Mutating a nanobody against a reactive intermediate/imine deaminase

The target is a reactive intermediate/imine deaminase from a Candidatus Saccharibacteria bacterium, and the binder is a nanobody of 113 residues. All structures and binding effects described here are computed, with none measured in the lab.

Target sequence: MSQAYGPYSPCRVANGFVYSAGQIGAVEGKAPADVQSQVRQALKNLADVLEEAGSGLDMVVKTTVFLTDMSHYAAMNEVYAAEFTKAGVAPARSCIAVAELPRVADRPLLVEIEAVALLREYTA

Starting design: DVQLQASGGGSVQAGGSLRLSCVASQNLSIFKVVGWYRQVPGSQRERVALIVLVDEDYAGSVEGRFTISRDNAKNSIYLQMNNLKPEDSAVYYCRALNGKEYWGQGTQVTVSS

Residues are numbered sequentially along each chain, without an antibody numbering scheme.

The starting design sets its CDR2 loop against a strand of the target. Binder Asp55 lies against target Arg12 and Val13, forming a salt bridge with the first and a hydrogen bond to the backbone of the second. Binder Asp57 touches target Val13 and Asn15 and hydrogen bonds to the backbone of Asn15 and Gly16 in the adjoining loop. Binder Val52 meets both target Val13 and Ala53, which belongs to a helix.

CDR1 faces that helix, with Lys32 forming a salt bridge to target Glu52 and Val33 resting on target Ala53. In the framework, Arg45 and Trp103 contact Tyr122 in the target's tail.

1. The first mutant changes the binder's valine 54 to glutamine and aspartate 55 to glutamate, both in CDR2. Val54 only grazes target Arg12, while Asp55 pairs with its charge. The predicted grip on the target loosens sharply. The mutant cannot be placed reliably on the target, and the two mutations' effects cannot be separated here. The starting design stays.

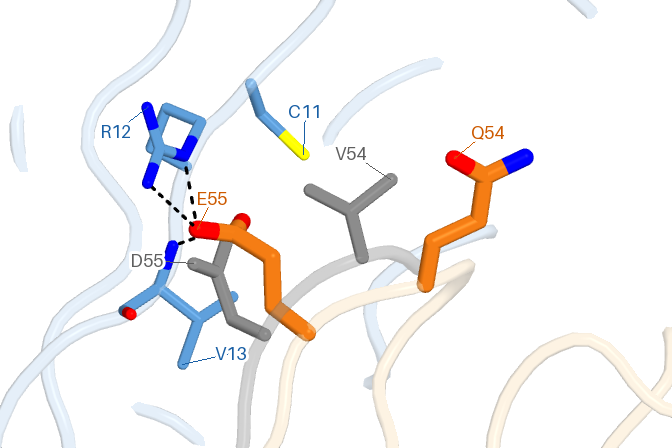
Valine 54 to glutamine and aspartate 55 to glutamate, with old side chains in gray, new ones in orange, and target Cys11, Arg12 and Val13 in blue. Dashes in these pictures mark polar contacts in a single prediction; the description keeps to bonds found in a majority of the models.

2. Next come aspartate 55 to tyrosine and, in CDR3, glutamate 101 to aspartate. Asp55 holds target Arg12 and Val13, and Glu101 brushes target Tyr122. Against the best design so far, the pair is predicted to make a far poorer binder, and it is dropped. No dependable pose emerges. Losing the negative charge beside Arg12 is a plausible cause, though either mutation could contribute.

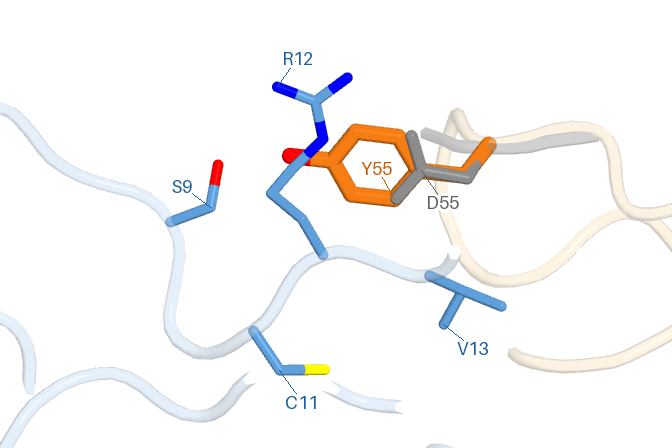
Aspartate 55 to tyrosine, overlaid on the earlier design's pose, with target Ser9, Cys11, Arg12 and Val13.

3. Aspartate 55 to threonine changes only the partner of target Arg12. The result is a large loss of predicted affinity, so the aspartate stays. The new contacts are uncertain, but chemistry suggests a reason: threonine can hydrogen bond, yet has no charge for a salt bridge.

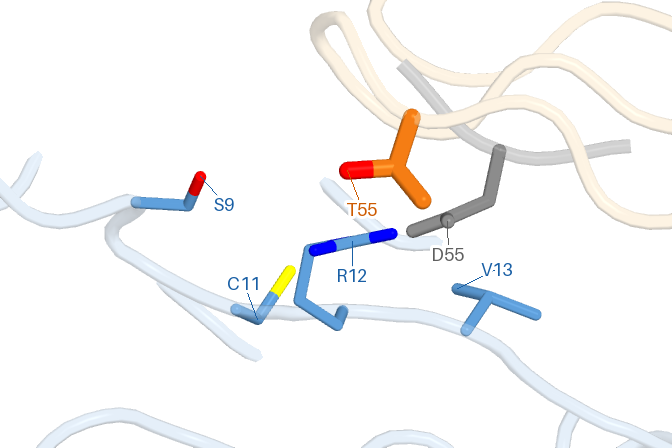
Aspartate 55 to threonine, with target Ser9, Cys11, Arg12 and Val13.

4. Valine 52 to isoleucine adds one carbon to the CDR2 side chain that sits against target Val13 and Ala53. Modelled binding is greatly diminished, and the valine stays. There is no trustworthy structure to inspect. Since both residues are hydrophobic and branched, the space between strand and helix may simply be too tight for the larger one.

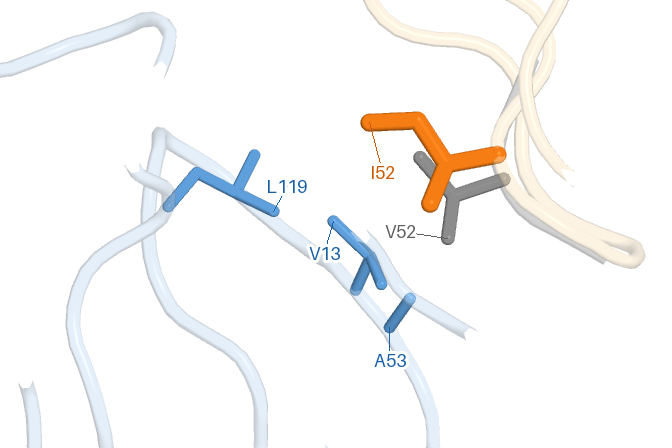
Valine 52 to isoleucine, with target Val13, Ala53 and Leu119.

5. This mutant combines aspartate 57 to glycine with glutamate 101 to serine. Asp57 bonds to the target backbone at Asn15 and Gly16, while Glu101 hardly reaches target Tyr122. In this model, the pair appears to leave the nanobody worse at binding, and neither is kept. Its position on the target is unresolved. Glycine has no side chain to make those bonds, which could explain the loss, although the serine may share the blame.

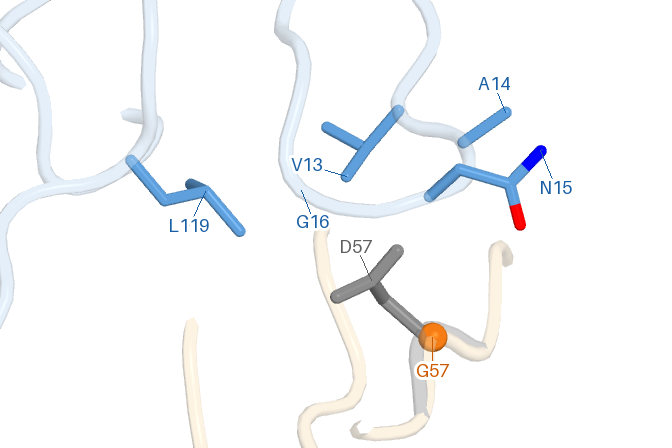
Aspartate 57 to glycine, overlaid on the earlier design's pose, with target Val13, Ala14, Asn15, Gly16 and Leu119.

6. Serine 29 to alanine removes a hydroxyl from a CDR1 residue with no lasting target contact. Introduced into this binder, it is predicted to be neutral for binding. Alanine does not engage the target either, which probably explains why little changes. The starting design remains the best so far.

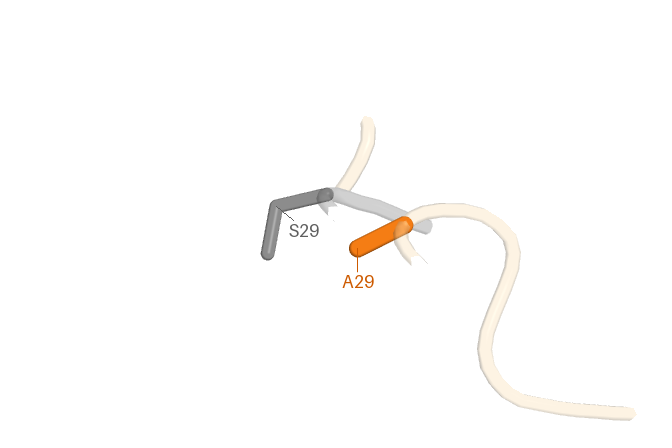
Serine 29 to alanine, with no target residue near enough to draw.

7. Aspartate 55 to serine puts a small polar residue at the contact with target Arg12 and Val13. The modelled grip becomes much looser, and the mutant is set aside. It has no well-defined pose. Serine is unlikely to crowd its neighbours, so lost charge or shorter reach is the likelier problem.

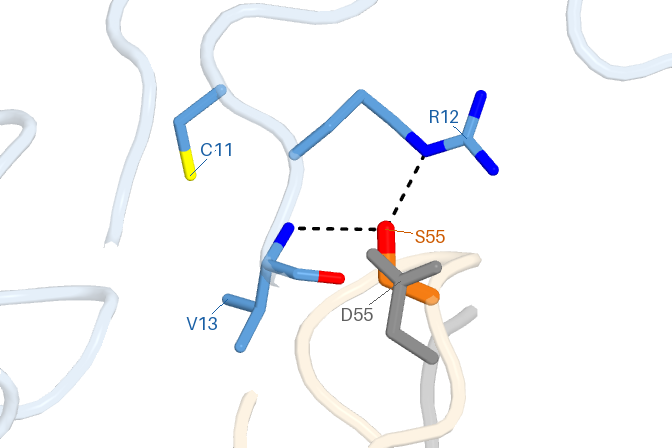
Aspartate 55 to serine, with target Cys11, Arg12 and Val13.

8. Aspartate 55 to proline and aspartate 57 to glutamate alter both CDR2 residues that bond to the target backbone, at Val13 and at Asn15 and Gly16. Compared with the best design so far, this is predicted to be a much poorer binder, and both aspartates stay. No convincing complex forms in the model. Proline removes a charge and restricts the loop, while glutamate lengthens a side chain, and either could spoil the fit.

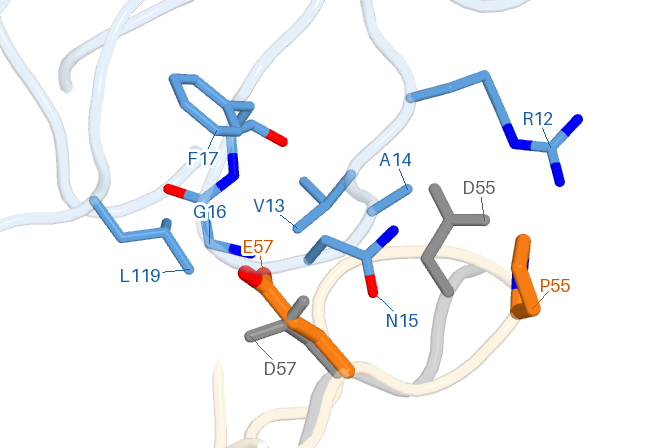
Aspartate 55 to proline and aspartate 57 to glutamate, overlaid on the earlier design's pose, with target Arg12 through Phe17 and Leu119.

9. Aspartate 55 to glutamate and aspartate 57 to glutamate keep both charges facing the target stretch from Arg12 to Gly16. Predicted affinity falls steeply, and the pair is discarded. The pose is too uncertain to read, but charge alone seems insufficient. An extra methylene may push one or both carboxylates past their hydrogen bond partners.

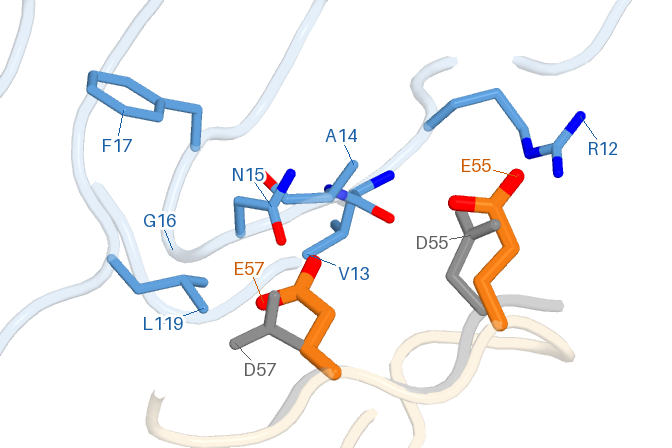
Aspartates 55 and 57 to glutamate, overlaid on the earlier design's pose, with target Arg12 through Phe17 and Leu119.

10. Valine 54 to isoleucine enlarges a CDR2 residue that just skims target Arg12. Computed binding is preserved at about the same level. Isoleucine lies more fully against Arg12, but that extra contact apparently adds little, and the design keeps its valine.

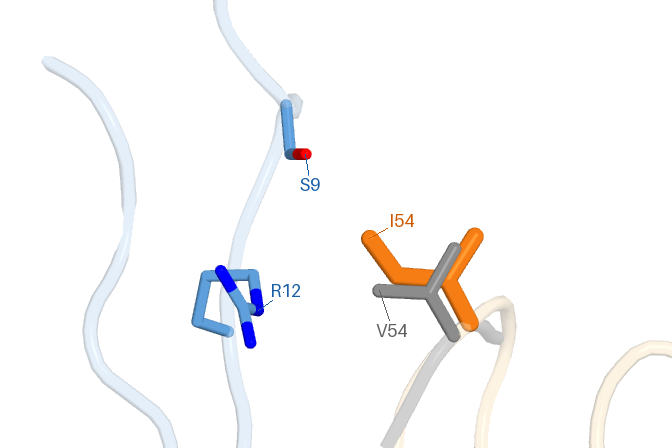
Valine 54 to isoleucine, with target Ser9 and Arg12.

11. Aspartate 55 to glutamate now appears alone, at the link to target Arg12 and the Val13 backbone. In this model, it leaves the nanobody far worse at binding and is not kept. With no reliable pose, the reason is an inference: the carboxylate probably needs aspartate's exact reach to serve both partners. This mutation would be enough to account for the losses in mutants 1 and 9.

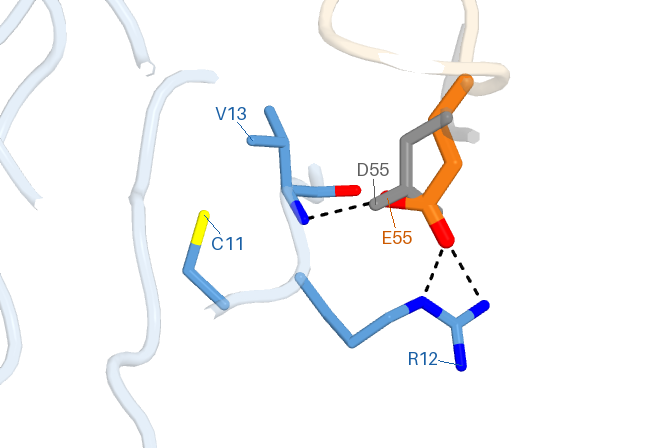
Aspartate 55 to glutamate, with target Cys11, Arg12 and Val13.

12. Aspartate 55 to tyrosine, also alone, brings an aromatic ring to the same contact with target Arg12 and Val13. It is a major setback for predicted binding, so the starting design stands. The model finds no settled placement. Aromatic rings can stack on arginine, but this one appears unable to replace the short, charged side chain.

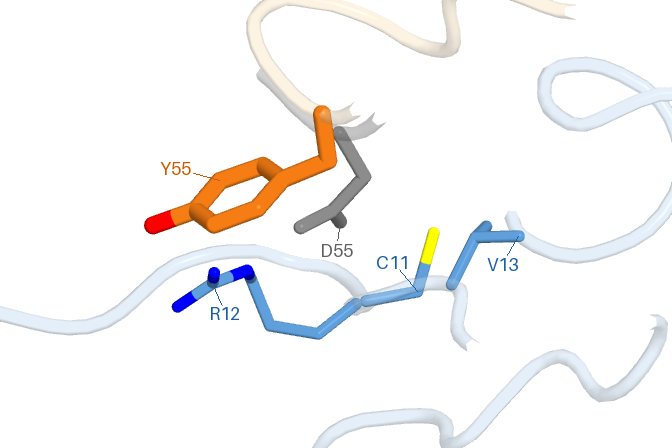
Aspartate 55 to tyrosine, overlaid on the earlier design's pose, with target Cys11, Arg12 and Val13.

13. This mutant changes leucine 28 to isoleucine in CDR1 and leucine 53 to glycine in CDR2. Leu28 has no consistent target contact, and Leu53 lightly touches target Cys11. The predicted grip tightens, and both mutations pass into a new best design so far. Neither new residue holds the target steadily. The contacts shift in the framework, where Tyr37 now meets target Thr123, Gln44 and Glu46 meet target Tyr122, and Trp103 leaves that tyrosine. Glycine may let the binder settle differently, but local contacts do not explain the gain, and neither mutation can take sole credit.

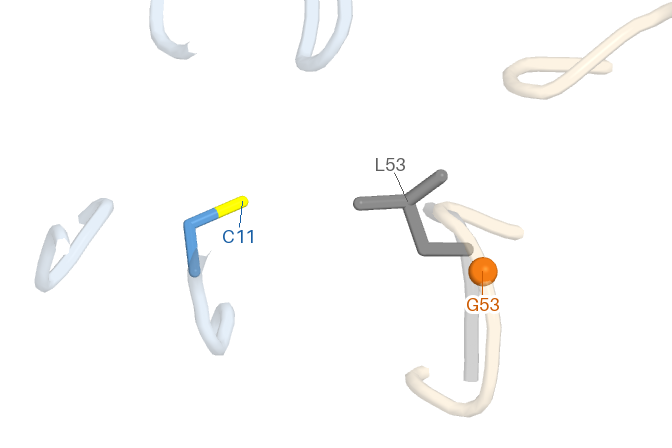
Leucine 53 to glycine, with target Cys11.

14. Valine 33 to threonine swaps a methyl for a hydroxyl in the CDR1 residue resting on target Ala53. Against the best design so far, it is predicted to make a far better binder, and it is carried forward. Thr33 trades the Ala53 contact for a hydrogen bond to the backbone of target Glu52. Carbonyls near a helix's end often lack partners, so supplying one with almost no change in shape is a likely source of the gain.

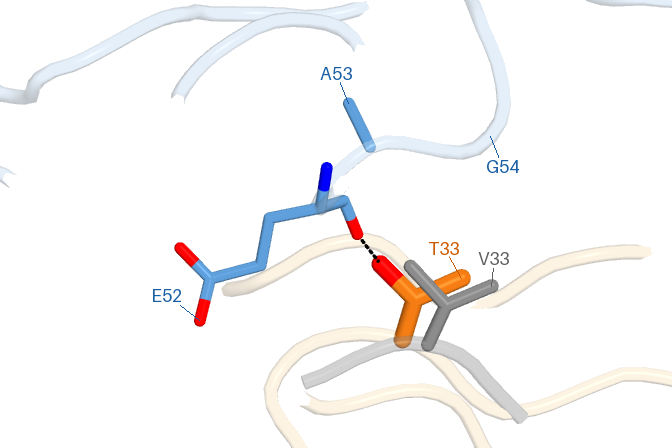
Valine 33 to threonine, with target Glu52, Ala53 and Gly54.

15. In the updated design, aspartate 55 to isoleucine puts a hydrophobic residue at the contact with target Arg12 and Val13. Predicted affinity drops heavily, and the mutation is rejected. The binding geometry is unclear. Isoleucine's side chain can make neither the salt bridge nor the hydrogen bond, and the gains elsewhere apparently cannot compensate.

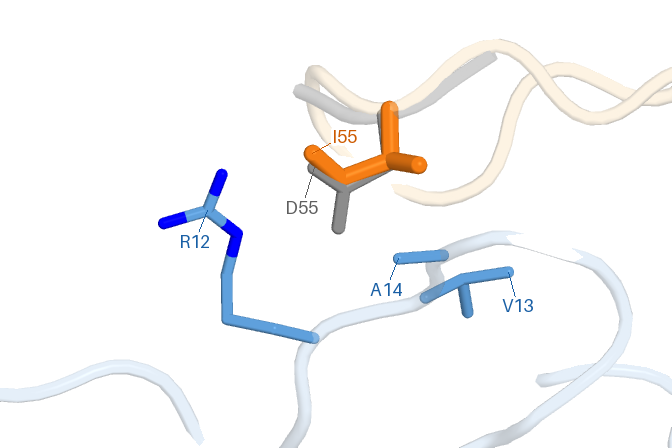
Aspartate 55 to isoleucine, overlaid on the earlier design's pose, with target Arg12, Val13 and Ala14.

16. Threonine 33 to arginine comes with aspartate 57 to threonine. Thr33 bonds to the backbone of target Glu52, while Asp57 now lies against target Val13 and Leu119 and still bonds to Asn15 and Gly16. Modelled binding is severely diminished, and neither mutation stays. Arg33 rests on target Ala53 and Gly54 without the Glu52 bond, and Thr57 loses the Asn15 bond while keeping the other contacts. Either missing hydrogen bond could contribute.

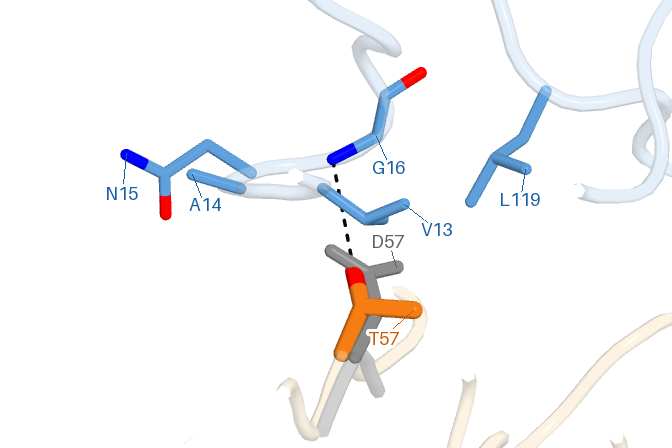
Aspartate 57 to threonine, with target Val13, Ala14, Asn15, Gly16 and Leu119.

17. Leucine 50 to tryptophan enlarges a CDR2 residue that leans on target Leu119. In this model, the nanobody appears no better or worse at binding, so leucine stays. Tryptophan keeps that contact and adds a hydrogen bond to the backbone of target Ala53. The cost of fitting the larger ring may offset the bond, but the contacts do not show this.

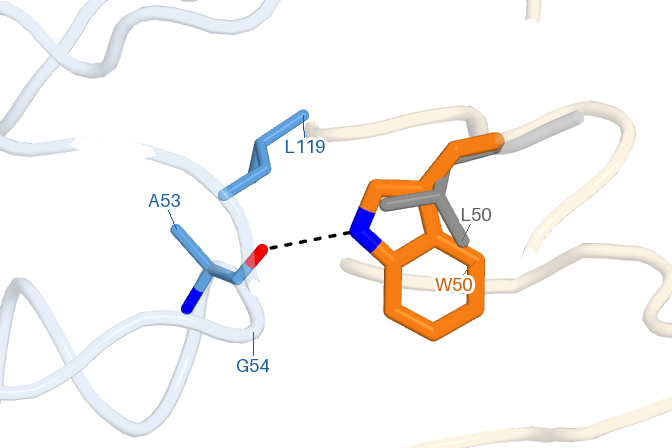
Leucine 50 to tryptophan, with target Ala53, Gly54 and Leu119.

18. Threonine 33 to serine is paired with leucine 97 to methionine in CDR3. Thr33 bonds to the backbone of target Glu52, and Leu97 sits against the same residue. Introduced together, they are a setback for predicted binding and are dropped. Ser33 keeps the hydrogen bond and Met97 touches both target Glu51 and Glu52, so the contacts offer no clear explanation. Either replacement may be more costly to hold in place, as both are more flexible.

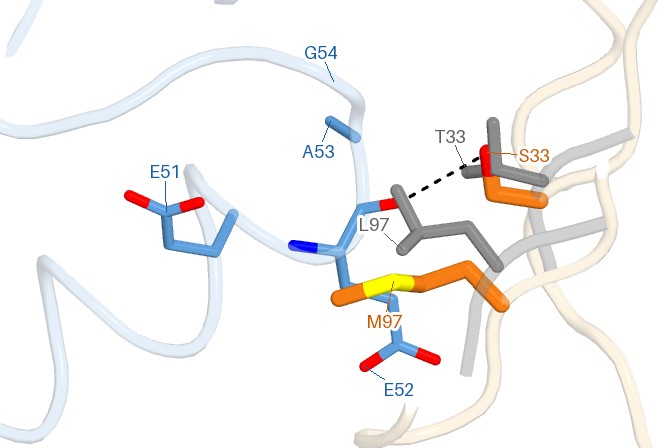
Threonine 33 to serine and leucine 97 to methionine, with target Glu51, Glu52, Ala53 and Gly54.

The best design overall is mutant 14, which carries leucine 28 to isoleucine, valine 33 to threonine and leucine 53 to glycine. It is predicted to bind far better than the starting design, and its interface is modelled with confidence.

Final design: DVQLQASGGGSVQAGGSLRLSCVASQNISIFKTVGWYRQVPGSQRERVALIVGVDEDYAGSVEGRFTISRDNAKNSIYLQMNNLKPEDSAVYYCRALNGKEYWGQGTQVTVSS

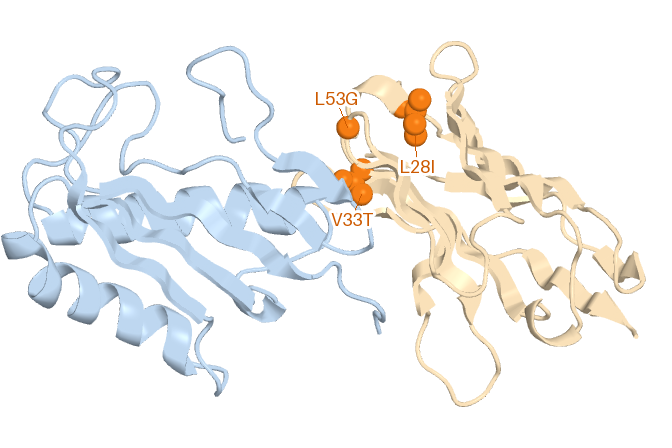
The whole final complex, with the target in pale blue, the binder in pale orange, and side chains that differ from the start as orange spheres.

The predictions favor short, closely fitted side chains along the target's strand. The clearest case is aspartate at binder position 55, which engages both target Arg12 and the Val13 backbone. Valine is preferred to isoleucine at binder position 52, against target Val13 and Ala53. Aspartate also looks best at binder position 57, bonding to the backbone of target Asn15 and Gly16, though it is only ever changed alongside another residue.

At the target's helix, the predictions favor threonine at binder position 33, a compact hydrogen bond partner for the Glu52 backbone, with binder Lys32 and Leu97 lying against that same glutamate. They also favor binder Ile28 and Gly53 as a pair. In the final model, framework residues Tyr37, Gln44 through Arg47, and Trp103 hold the target's tail from Leu119 to Thr123 through packing and backbone hydrogen bonds, though no mutant tests them.

The changes to avoid are replacing binder Asp55, even with glutamate, enlarging Val52, and giving up backbone hydrogen bonds from positions 33 and 57. Isoleucine at 54 and tryptophan at 50 are tolerated, but their extra contact brings no predicted gain in binding.